The starting design is a 114-residue nanobody (VHH) against an Asp23/Gls24 family envelope stress response protein from Corynebacterium.

Target sequence, possibly one domain of the protein: MMIDIDDATFAQAAVLAIDGVAAMHPGRYGEVALLYPNERVVGLKPLSRDGEEGLEAHVVVDVDAGRNVYDVAEAVRHAVRSATGLNVVDVTIGDVISSSQGASGPDNETKRQL

Starting nanobody: DVQLQESGGGLVQAGGSLRLSCAASGSTSGITIFGWWRQAPGKEREFVARILRNGLTNLADSVKGRFTISIDSAENTLALQMNRLKPEDTAVYYCFATDYGDYWGQGTQVTVSS

Structure prediction before any mutation:
């Protein structure tokens, strides 16, 4: 089942609006995107689990937002579910940054899939 | 903890207009998506419209061009302007909001007579 581009675009915008989300993450090789004839929606990827269609959402988290990483991930999950109607949503934190300290936040060790 | 309260429902003739309002109170700063859903007797609850705090909207095909969703962030008030109403728009309309969980109002009845 293909996600309508308007729903995908809304989902991406909703995720980016979450306090604690700095960016969508494109994956290590740019592979995390929904693809349409003339568009890409970065940070969302098709997922199938036990025959049910879903999405992966990949994000960059900003620790200076002060939110627990798990709470940010849950907010992302709910935003994608609400925007698309899909029940199966996985969230991957592809990177963590600290916007108040320029570039280098903690380190890559805080990256994980939730 | 978020509470949502709808108002503005009622009886209207086909072709008429109604404006629904939803007041959000409690811990609302984390909410990313606001919206409206409706449920007609004997049917499942269906999506009507959703909006982000930045004003981006997404509407069901059945109401595009007739309904407009808006949000007043200063007053945490969501509105649904419903124009050119049809008997098939008759339903209980629910205000909806999401953060890391879903919040629903108690619903307001809209009845469109022919």
């Amino acid at each position: 089942m293909m996600i309508d581009i308007d729903d995908a675009t809304f989902a991406q915008a909703a995720v980016l609006a979450i306090d604690g989300v700095a960016a969508m993450h494109p994956g290590r090789y740019g592979e995390v995107a929904l693809l349409y004839p003339n568009e890409r929606v970065v940070g969302l990827k098709p997922l199938s689990r036990d025959g049910e269609e879903g999405l992966e959402a990949h994000v960059v988290v900003d620790v200076d937002a002060g939110r627990n990483v798990y709470d940010v991930a849950e907010a992302v999950r709910h935003a994608v579910r609400s925007a698309t109607g899909l029940n199966v949503v996985d969230v991957t934190i592809g990177d963590v940054i600290s916007s108040s300290q320029g570039a280098s936040g903690p380190d890559n060790e805080t990256k994980r899939q939730l | 903890d978020v509470q949502l309260q709808e108002s503005g429902g009622g009886l209207v003739q086909a072709g008429g207009s109604l404006r629904l309002s939803c007041a959000a109170s409690g811990s609302t700063s984390g909410i990313t998506i606001f919206g409206w859903w409706r449920q007609a007797p004997g049917k499942e609850r269906e999506f009507v419209a959703r909006i982000l705090r930045n004003g981006l909207t997404n509407l069901a095909d059945s109401v595009k061009g007739r309904f407009t969703i808006s949000i007043d962030s200063a007053e945490n008030t969501l509105a649904l302007q419903m124009n050119r109403l049809k008997p098939e728009d008759t339903a209980v309309y629910y205000c909806f909001a999401t953060d890391y969980g879903d919040y629903w109002g108690q619903g307001t009845q809209v009845t469109v007579s022919s």

All structures and outcomes here are computed from predicted interfaces rather than measured. Residues are numbered sequentially along each chain, without an antibody scheme.

The nanobody sits on a mostly helical surface. Its CDR2 gathers around target Phe10, with binder Arg50 also reaching target Asp7 and the backbone of target Ser82 and Ala83. In CDR1, Thr32 meets target Ile18, while Ile33 fills an alanine-rich patch beside target Phe10. CDR3 lies along the target helix from Glu74 to Ser82. Each mutant is made from, and compared with, the best design so far, called the baseline.

## Arg50→Val/Thr98→Ser

Binder Arg50 forms a salt bridge with target Asp7, rests against target Phe10 and Ala83, and hydrogen-bonds to the target backbone. Binder Thr98 only grazes target His78 and Ser82. With Arg50→Val/Thr98→Ser, the predicted grip loosens greatly.

The mutant cannot be placed reliably on the target. Valine can supply none of arginine's polar bonds, a likely cause, although the two changes are not separated.

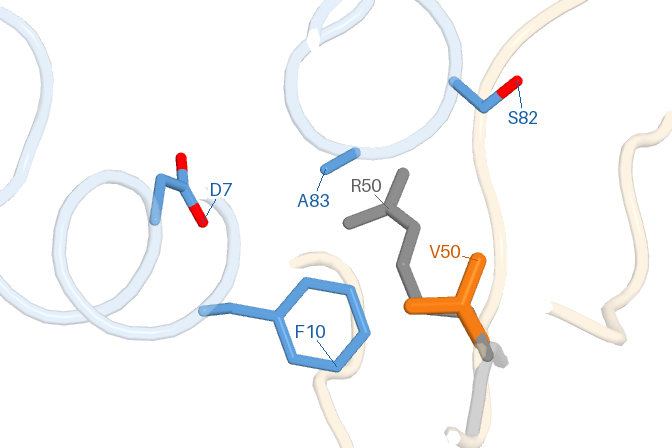
Arg50→Val, with the old side chain in gray, the new one in orange, and target Asp7, Phe10, Ser82 and Ala83 in blue. In every panel, a dashed line is a polar contact in that particular model; the text goes by what most predictions agree on, which may be fewer bonds.

## Tyr100→Val/Asp102→Gln

In CDR3, Tyr100 lies against target Glu74 and Ala75, and Asp102 hydrogen-bonds to target His78. Against the baseline, Tyr100→Val/Asp102→Gln is predicted to bind far more weakly.

No dependable binding mode emerges. Losing the broad aromatic ring, altering the histidine's partner, or both may unseat the loop.

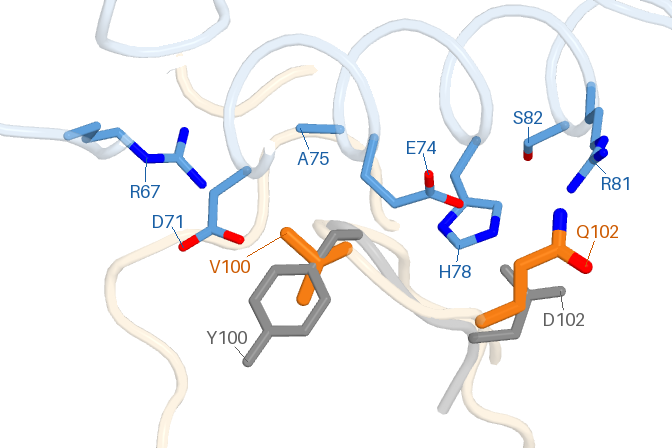
Tyr100→Val/Asp102→Gln beside target Glu74, Ala75 and His78.

## Thr32→Ser/Asp102→Asn

Consider Thr32→Ser/Asp102→Asn, which alters the binder's contact with target Ile18 and its hydrogen bond to target His78. It badly hurts predicted binding.

The modelled complex becomes uncertain, though both changes look conservative. Serine lacks threonine's methyl group and asparagine lacks aspartate's charge, and either loss could matter.

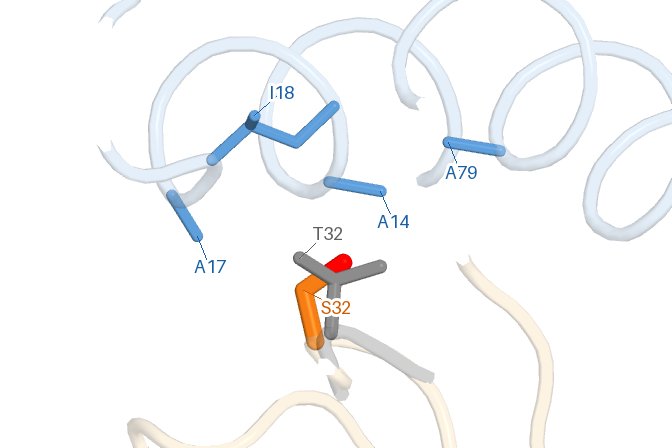
Thr32→Ser, overlaid on the baseline pose, near target Ala14, Ala17, Ile18 and Ala79.

## Thr32→Phe

Binder Thr32 leans on target Ile18. The Thr32→Phe mutant is expected to lose affinity.

The ring keeps that contact and reaches target Ala79, but binder Ile33 loses its own contact with that alanine. The larger residue may simply compete with its neighbour for space.

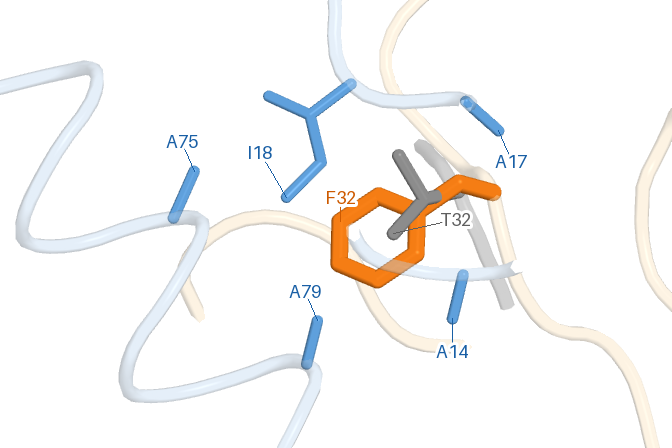
Thr32→Phe among target Ala14, Ile18, Ala75 and Ala79.

## Leu52→Trp/Tyr100→Asp

Binder Leu52 covers target Phe10, Ala13 and Ala14, while binder Tyr100 meets target Glu74 and Ala75. Adding Leu52→Trp/Tyr100→Asp is predicted to make binding much weaker.

There is no trustworthy complex to inspect. Tryptophan may be too bulky for the leucine's place, and aspartate may be repelled by target Glu74.

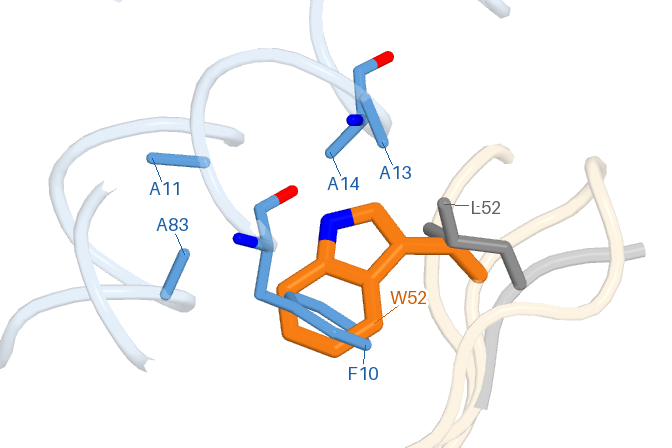
Leu52→Trp, overlaid on the baseline pose, with target Phe10, Ala13 and Ala14.

## Ile51→Met/Asp102→Tyr

Binder Ile51 hardly reaches target Phe10, whereas binder Asp102 hydrogen-bonds to target His78. Altering them by Ile51→Met/Asp102→Tyr leaves the modelled grip far looser.

The nanobody's position is unresolved. All three mutants that replace Asp102 fare very poorly, suggesting that its short acidic side chain matters, but each also carries a second change.

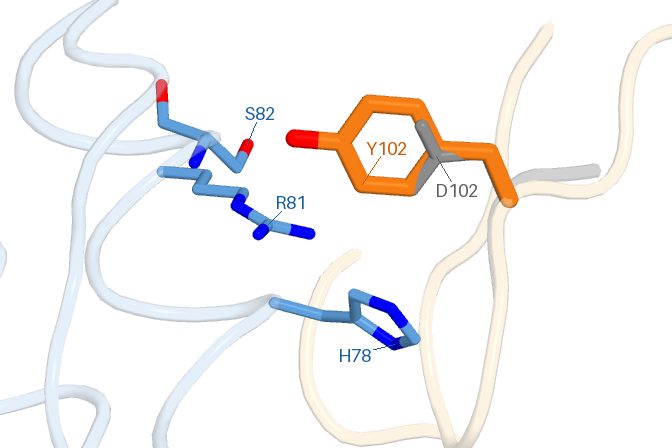
Asp102→Tyr beside target His78, Arg81 and Ser82.

## Thr32→Val/Thr98→Pro

Binder Thr32 touches target Ile18, and binder Thr98 skims target His78 and Ser82. Compared with the baseline, Thr32→Val/Thr98→Pro comes out weaker in the prediction.

Val32 still meets target Ile18 and Pro98 settles against target Ser82, so the contacts do not explain the loss. Removing the hydroxyls or constraining CDR3 with proline might be responsible.

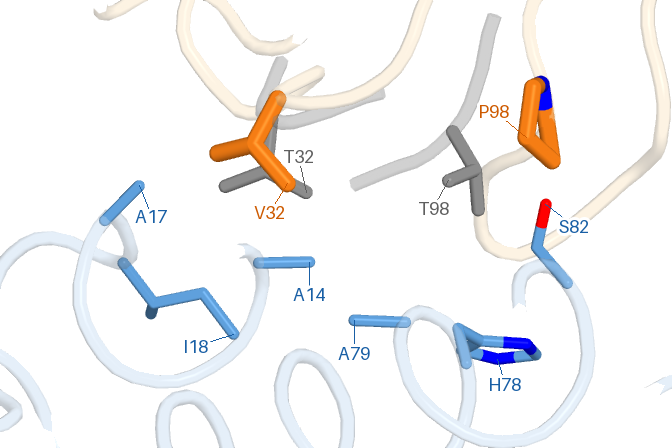
Thr32→Val/Thr98→Pro with target Ile18, His78 and Ser82.

## Gly101→Ile

Take Gly101→Ile, at a CDR3 position in marginal contact with target His78. It helps predicted binding and becomes part of the baseline.

Ile101 also only brushes that histidine, so its contacts offer no explanation. A branched residue in place of flexible glycine may steady the loop between binder Tyr100 and Asp102.

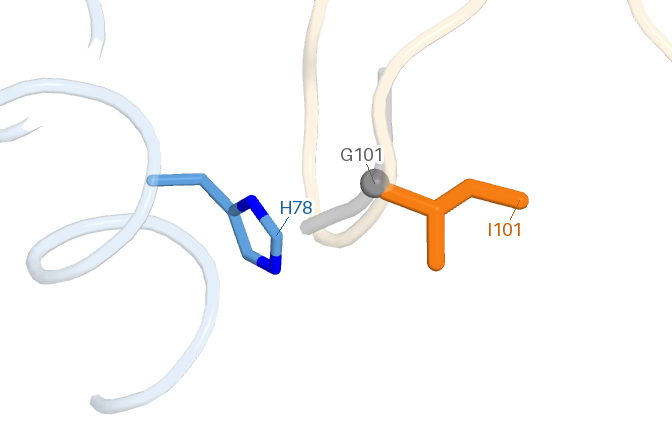
Gly101→Ile next to target His78.

## Ile51→Trp

Binder Ile51 makes only glancing contact with target Phe10. The Ile51→Trp mutant is predicted to lose affinity.

Tryptophan engages that ring no better, though binder Arg53 gains a hydrogen bond to the backbone of target Ala17. The contacts leave the loss unexplained, but the added bulk may distort the base of CDR2.

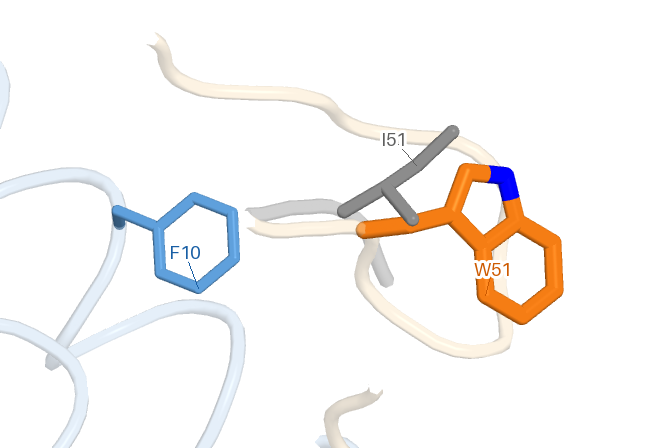
Ile51→Trp near target Phe10.

## Arg50→Ile

In this baseline, binder Arg50 lies against target Phe10 and Ala83 and hydrogen-bonds to the backbone of target Ser82 and Ala83. Introducing Arg50→Ile is expected to weaken binding.

Ile50 touches target Phe10 and Ser82 but cannot form those bonds. Binder Thr98 gains contact with target His78, yet binder Thr32 leaves target Ile18, and binder Ile33 and Leu56 leave target Phe10. Arginine's reach and hydrogen bonds probably help seat the wider interface.

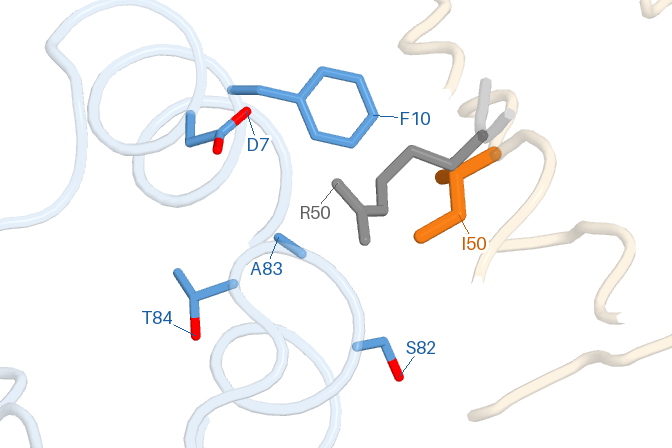
Arg50→Ile with target Asp7, Phe10, Ser82 and Ala83.

## Ile33→Met/Tyr100→Thr

Binder Ile33 nestles among target Phe10, Ala14 and Ala79. Binder Tyr100 contacts target Glu74 and Ala75, with a backbone hydrogen bond to target His78. When the binder takes Ile33→Met/Tyr100→Thr, its predicted grip loosens.

Met33 keeps target Phe10 but trades the two alanines for target Ser82 and Ala83. Thr100 keeps target Ala75 and the backbone bond but loses target Glu74, and binder Asp102 no longer bonds to target His78. A poorer fit in either loop could account for the result.

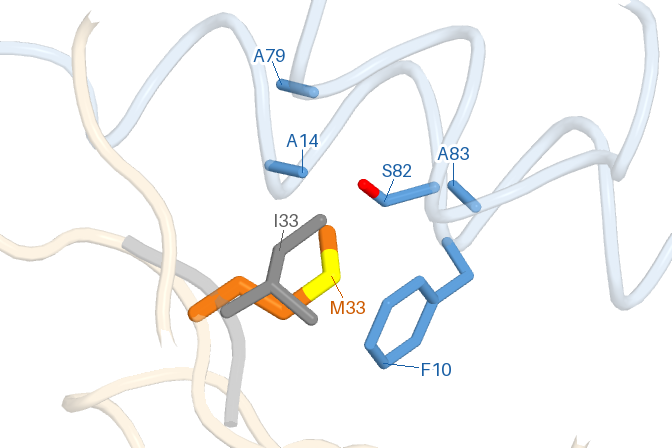
Ile33→Met among target Phe10, Ala14, Ala79, Ser82 and Ala83.

## Thr98→Gln/Ile101→Asn

Binder Thr98 and Ile101 both graze target His78, and the threonine also skims target Ser82. Relative to the baseline, Thr98→Gln/Ile101→Asn is computed to bind far more weakly.

No reliable arrangement is found. Since neither original residue makes much contact, the damage may come through the shape of CDR3.

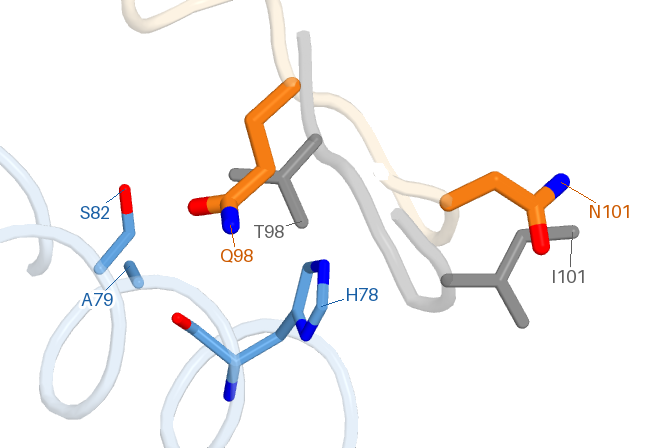
Thr98→Gln/Ile101→Asn beside target His78, Ala79 and Ser82.

## Arg50→Met/Leu52→Tyr

Binder Arg50 and Leu52 both contact target Phe10. The arginine also bonds to the target backbone, and the leucine covers target Ala13 and Ala14. As for Arg50→Met/Leu52→Tyr, it severely hurts predicted binding.

The complex is too uncertain to read. Methionine has length but cannot donate arginine's hydrogen bonds, and tyrosine may crowd the target helix.

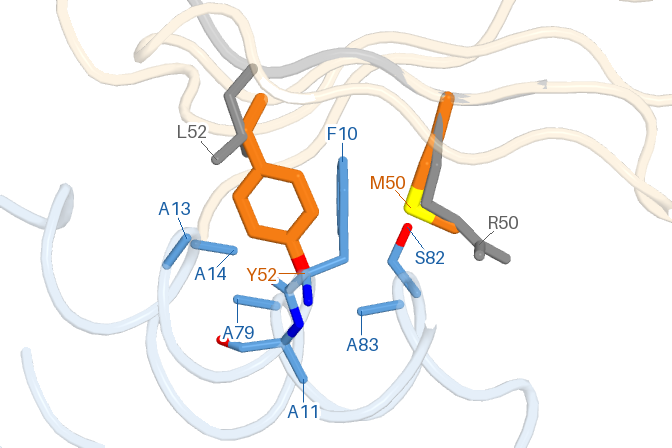
Arg50→Met/Leu52→Tyr, overlaid on the baseline pose, with target Phe10, Ala13, Ala14, Ser82 and Ala83.

## Leu56→Ile/Thr57→Ser

Binder Leu56 rests on target Phe10, which binder Thr57 scarcely reaches. The Leu56→Ile/Thr57→Ser mutant is predicted to gain affinity, and both changes join the baseline.

Ile56 shifts to target Ala13, while Ser57 stays peripheral. Binder Lys64 gains a salt bridge to target Asp6, and binder Thr98 closes on target His78 with a hydrogen bond. Binder Thr32 and Phe96 lose target Ile18 and Ser82, respectively. The benefit may come from a resettling of the whole interface, and neither change can be credited alone.

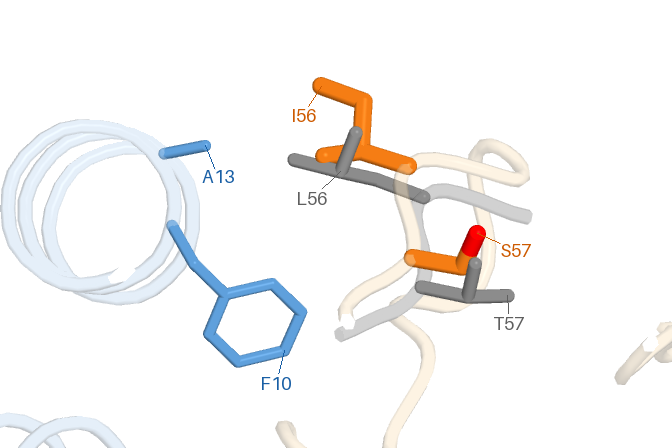
Leu56→Ile/Thr57→Ser with target Phe10 and Ala13.

## Gly30→Arg/Asn58→Arg

Binder Gly30 has no consistent partner, while binder Asn58 hydrogen-bonds to target Asp7 and touches target Phe10. Adding Gly30→Arg/Asn58→Arg is expected to tighten binding, and the pair is carried forward.

Arg30 forms a salt bridge with target Asp19, although it also lies against the like-charged target Arg67. Arg58 makes salt bridges with target Asp4 and Asp7 and rests along target Asp6 and Phe10. Binder Thr32 and Phe96 regain their lost contacts, and Ile56 moves to target Phe10. Binder Lys64 loses its bridge, and Thr32 leaves target Ala14. Pairing with acidic residues probably drives the gain, though each arginine's share is unknown.

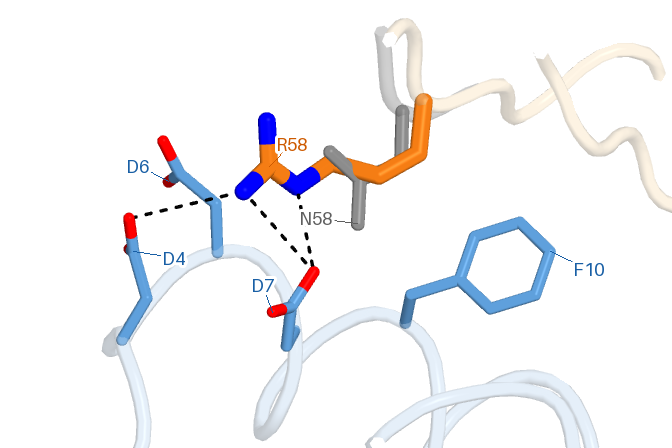
Asn58→Arg with target Asp4, Asp6, Asp7 and Phe10.

## Leu52→Met

Binder Leu52 sits on target Phe10, Ala13 and Ala14. Altering it by Leu52→Met keeps the predicted grip about as it was, so the baseline retains leucine.

Methionine touches the same residues, suggesting that a nonpolar side chain of similar size suffices.

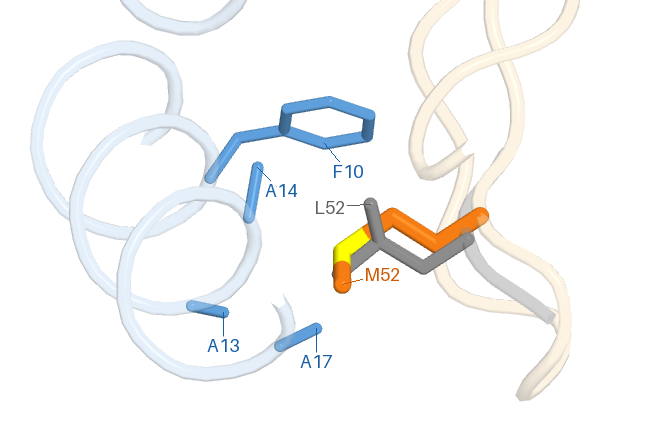
Leu52→Met with target Phe10, Ala13, Ala14 and Ala17.

## Arg58→Lys

Binder Arg58 pairs with target Asp4 and Asp7 and lies along target Asp6 and Phe10. Against the baseline, Arg58→Lys is roughly equivalent in predicted binding, and arginine stays.

Lysine preserves the salt bridges without the other contacts, so positive charge on a long side chain appears to be what counts.

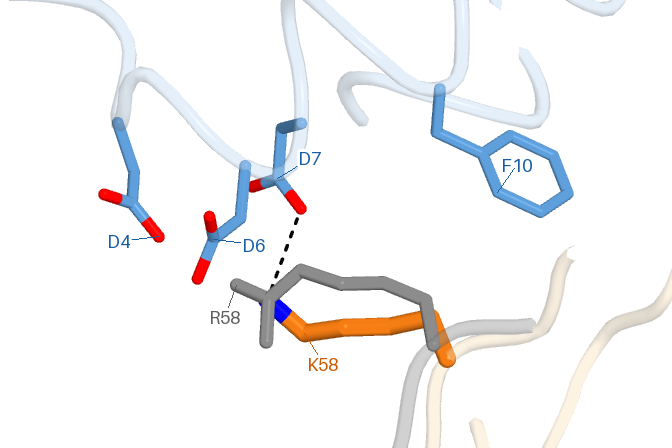
Arg58→Lys with target Asp4, Asp6, Asp7 and Phe10.

## Thr32→Ser/Ile33→Pro

Consider Thr32→Ser/Ile33→Pro, where the binder's threonine meets target Ile18 and its isoleucine meets target Phe10, Ala14 and Ala79. The pair greatly hurts predicted binding.

No convincing placement results. Both changes trim nonpolar surface, and proline may also bend CDR1 out of shape.

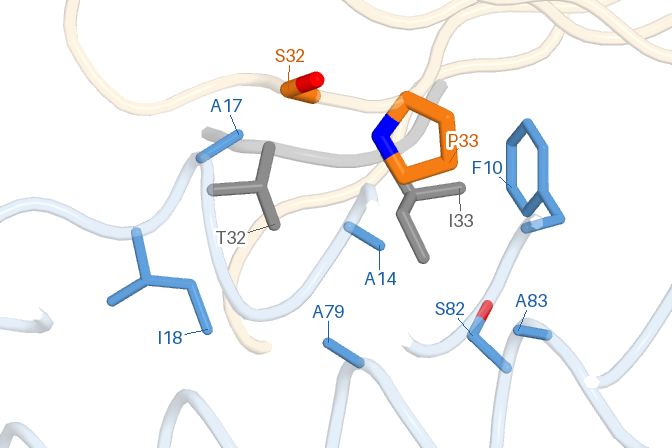
Thr32→Ser/Ile33→Pro with target Phe10, Ala14, Ile18 and Ala79.

## The resulting design

The best design carries Gly30→Arg/Leu56→Ile/Thr57→Ser/Asn58→Arg/Gly101→Ile. It is predicted to bind far better than the start, with a confidently modelled interface that also includes a salt bridge from binder Asp99 to target Arg67.

Final sequence: DVQLQESGGGLVQAGGSLRLSCAASGSTSRITIFGWWRQAPGKEREFVARILRNGISRLADSVKGRFTISIDSAENTLALQMNRLKPEDTAVYYCFATDYIDYWGQGTQVTVSS

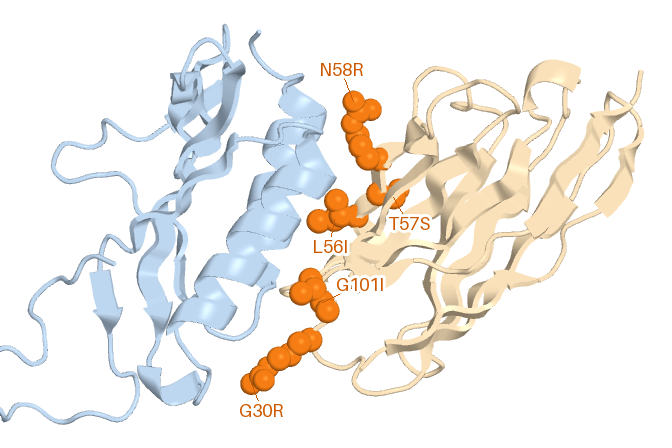
The final complex, with the target in pale blue, the binder in pale orange and side chains that differ from the start as orange spheres.

## What this target wants

The predictions favor medium-sized nonpolar side chains over target Phe10 and the nearby alanines: isoleucine at binder position 33, leucine or methionine at 52, and isoleucine at 56, tested only alongside Ser57. Binder Thr32 suits the edge at target Ile18, and binder Arg50 appears to anchor the interface through target Asp7 and the backbone of target Ser82 and Ala83.

Around this centre, they favor long, positively charged side chains facing the target's aspartates: arginine or lysine at binder position 58, and possibly arginine at 30. In CDR3, they favor Tyr100 against target Glu74 and Ala75, Asp102 paired with target His78, and isoleucine over glycine between them.

The predictions argue against nonpolar replacements for binder Arg50 and large aromatics at binder positions 32 and 51. On the less direct evidence of paired changes, they also discourage aromatics at 52, proline at 33 or 98, shrinking Tyr100 and replacing Asp102.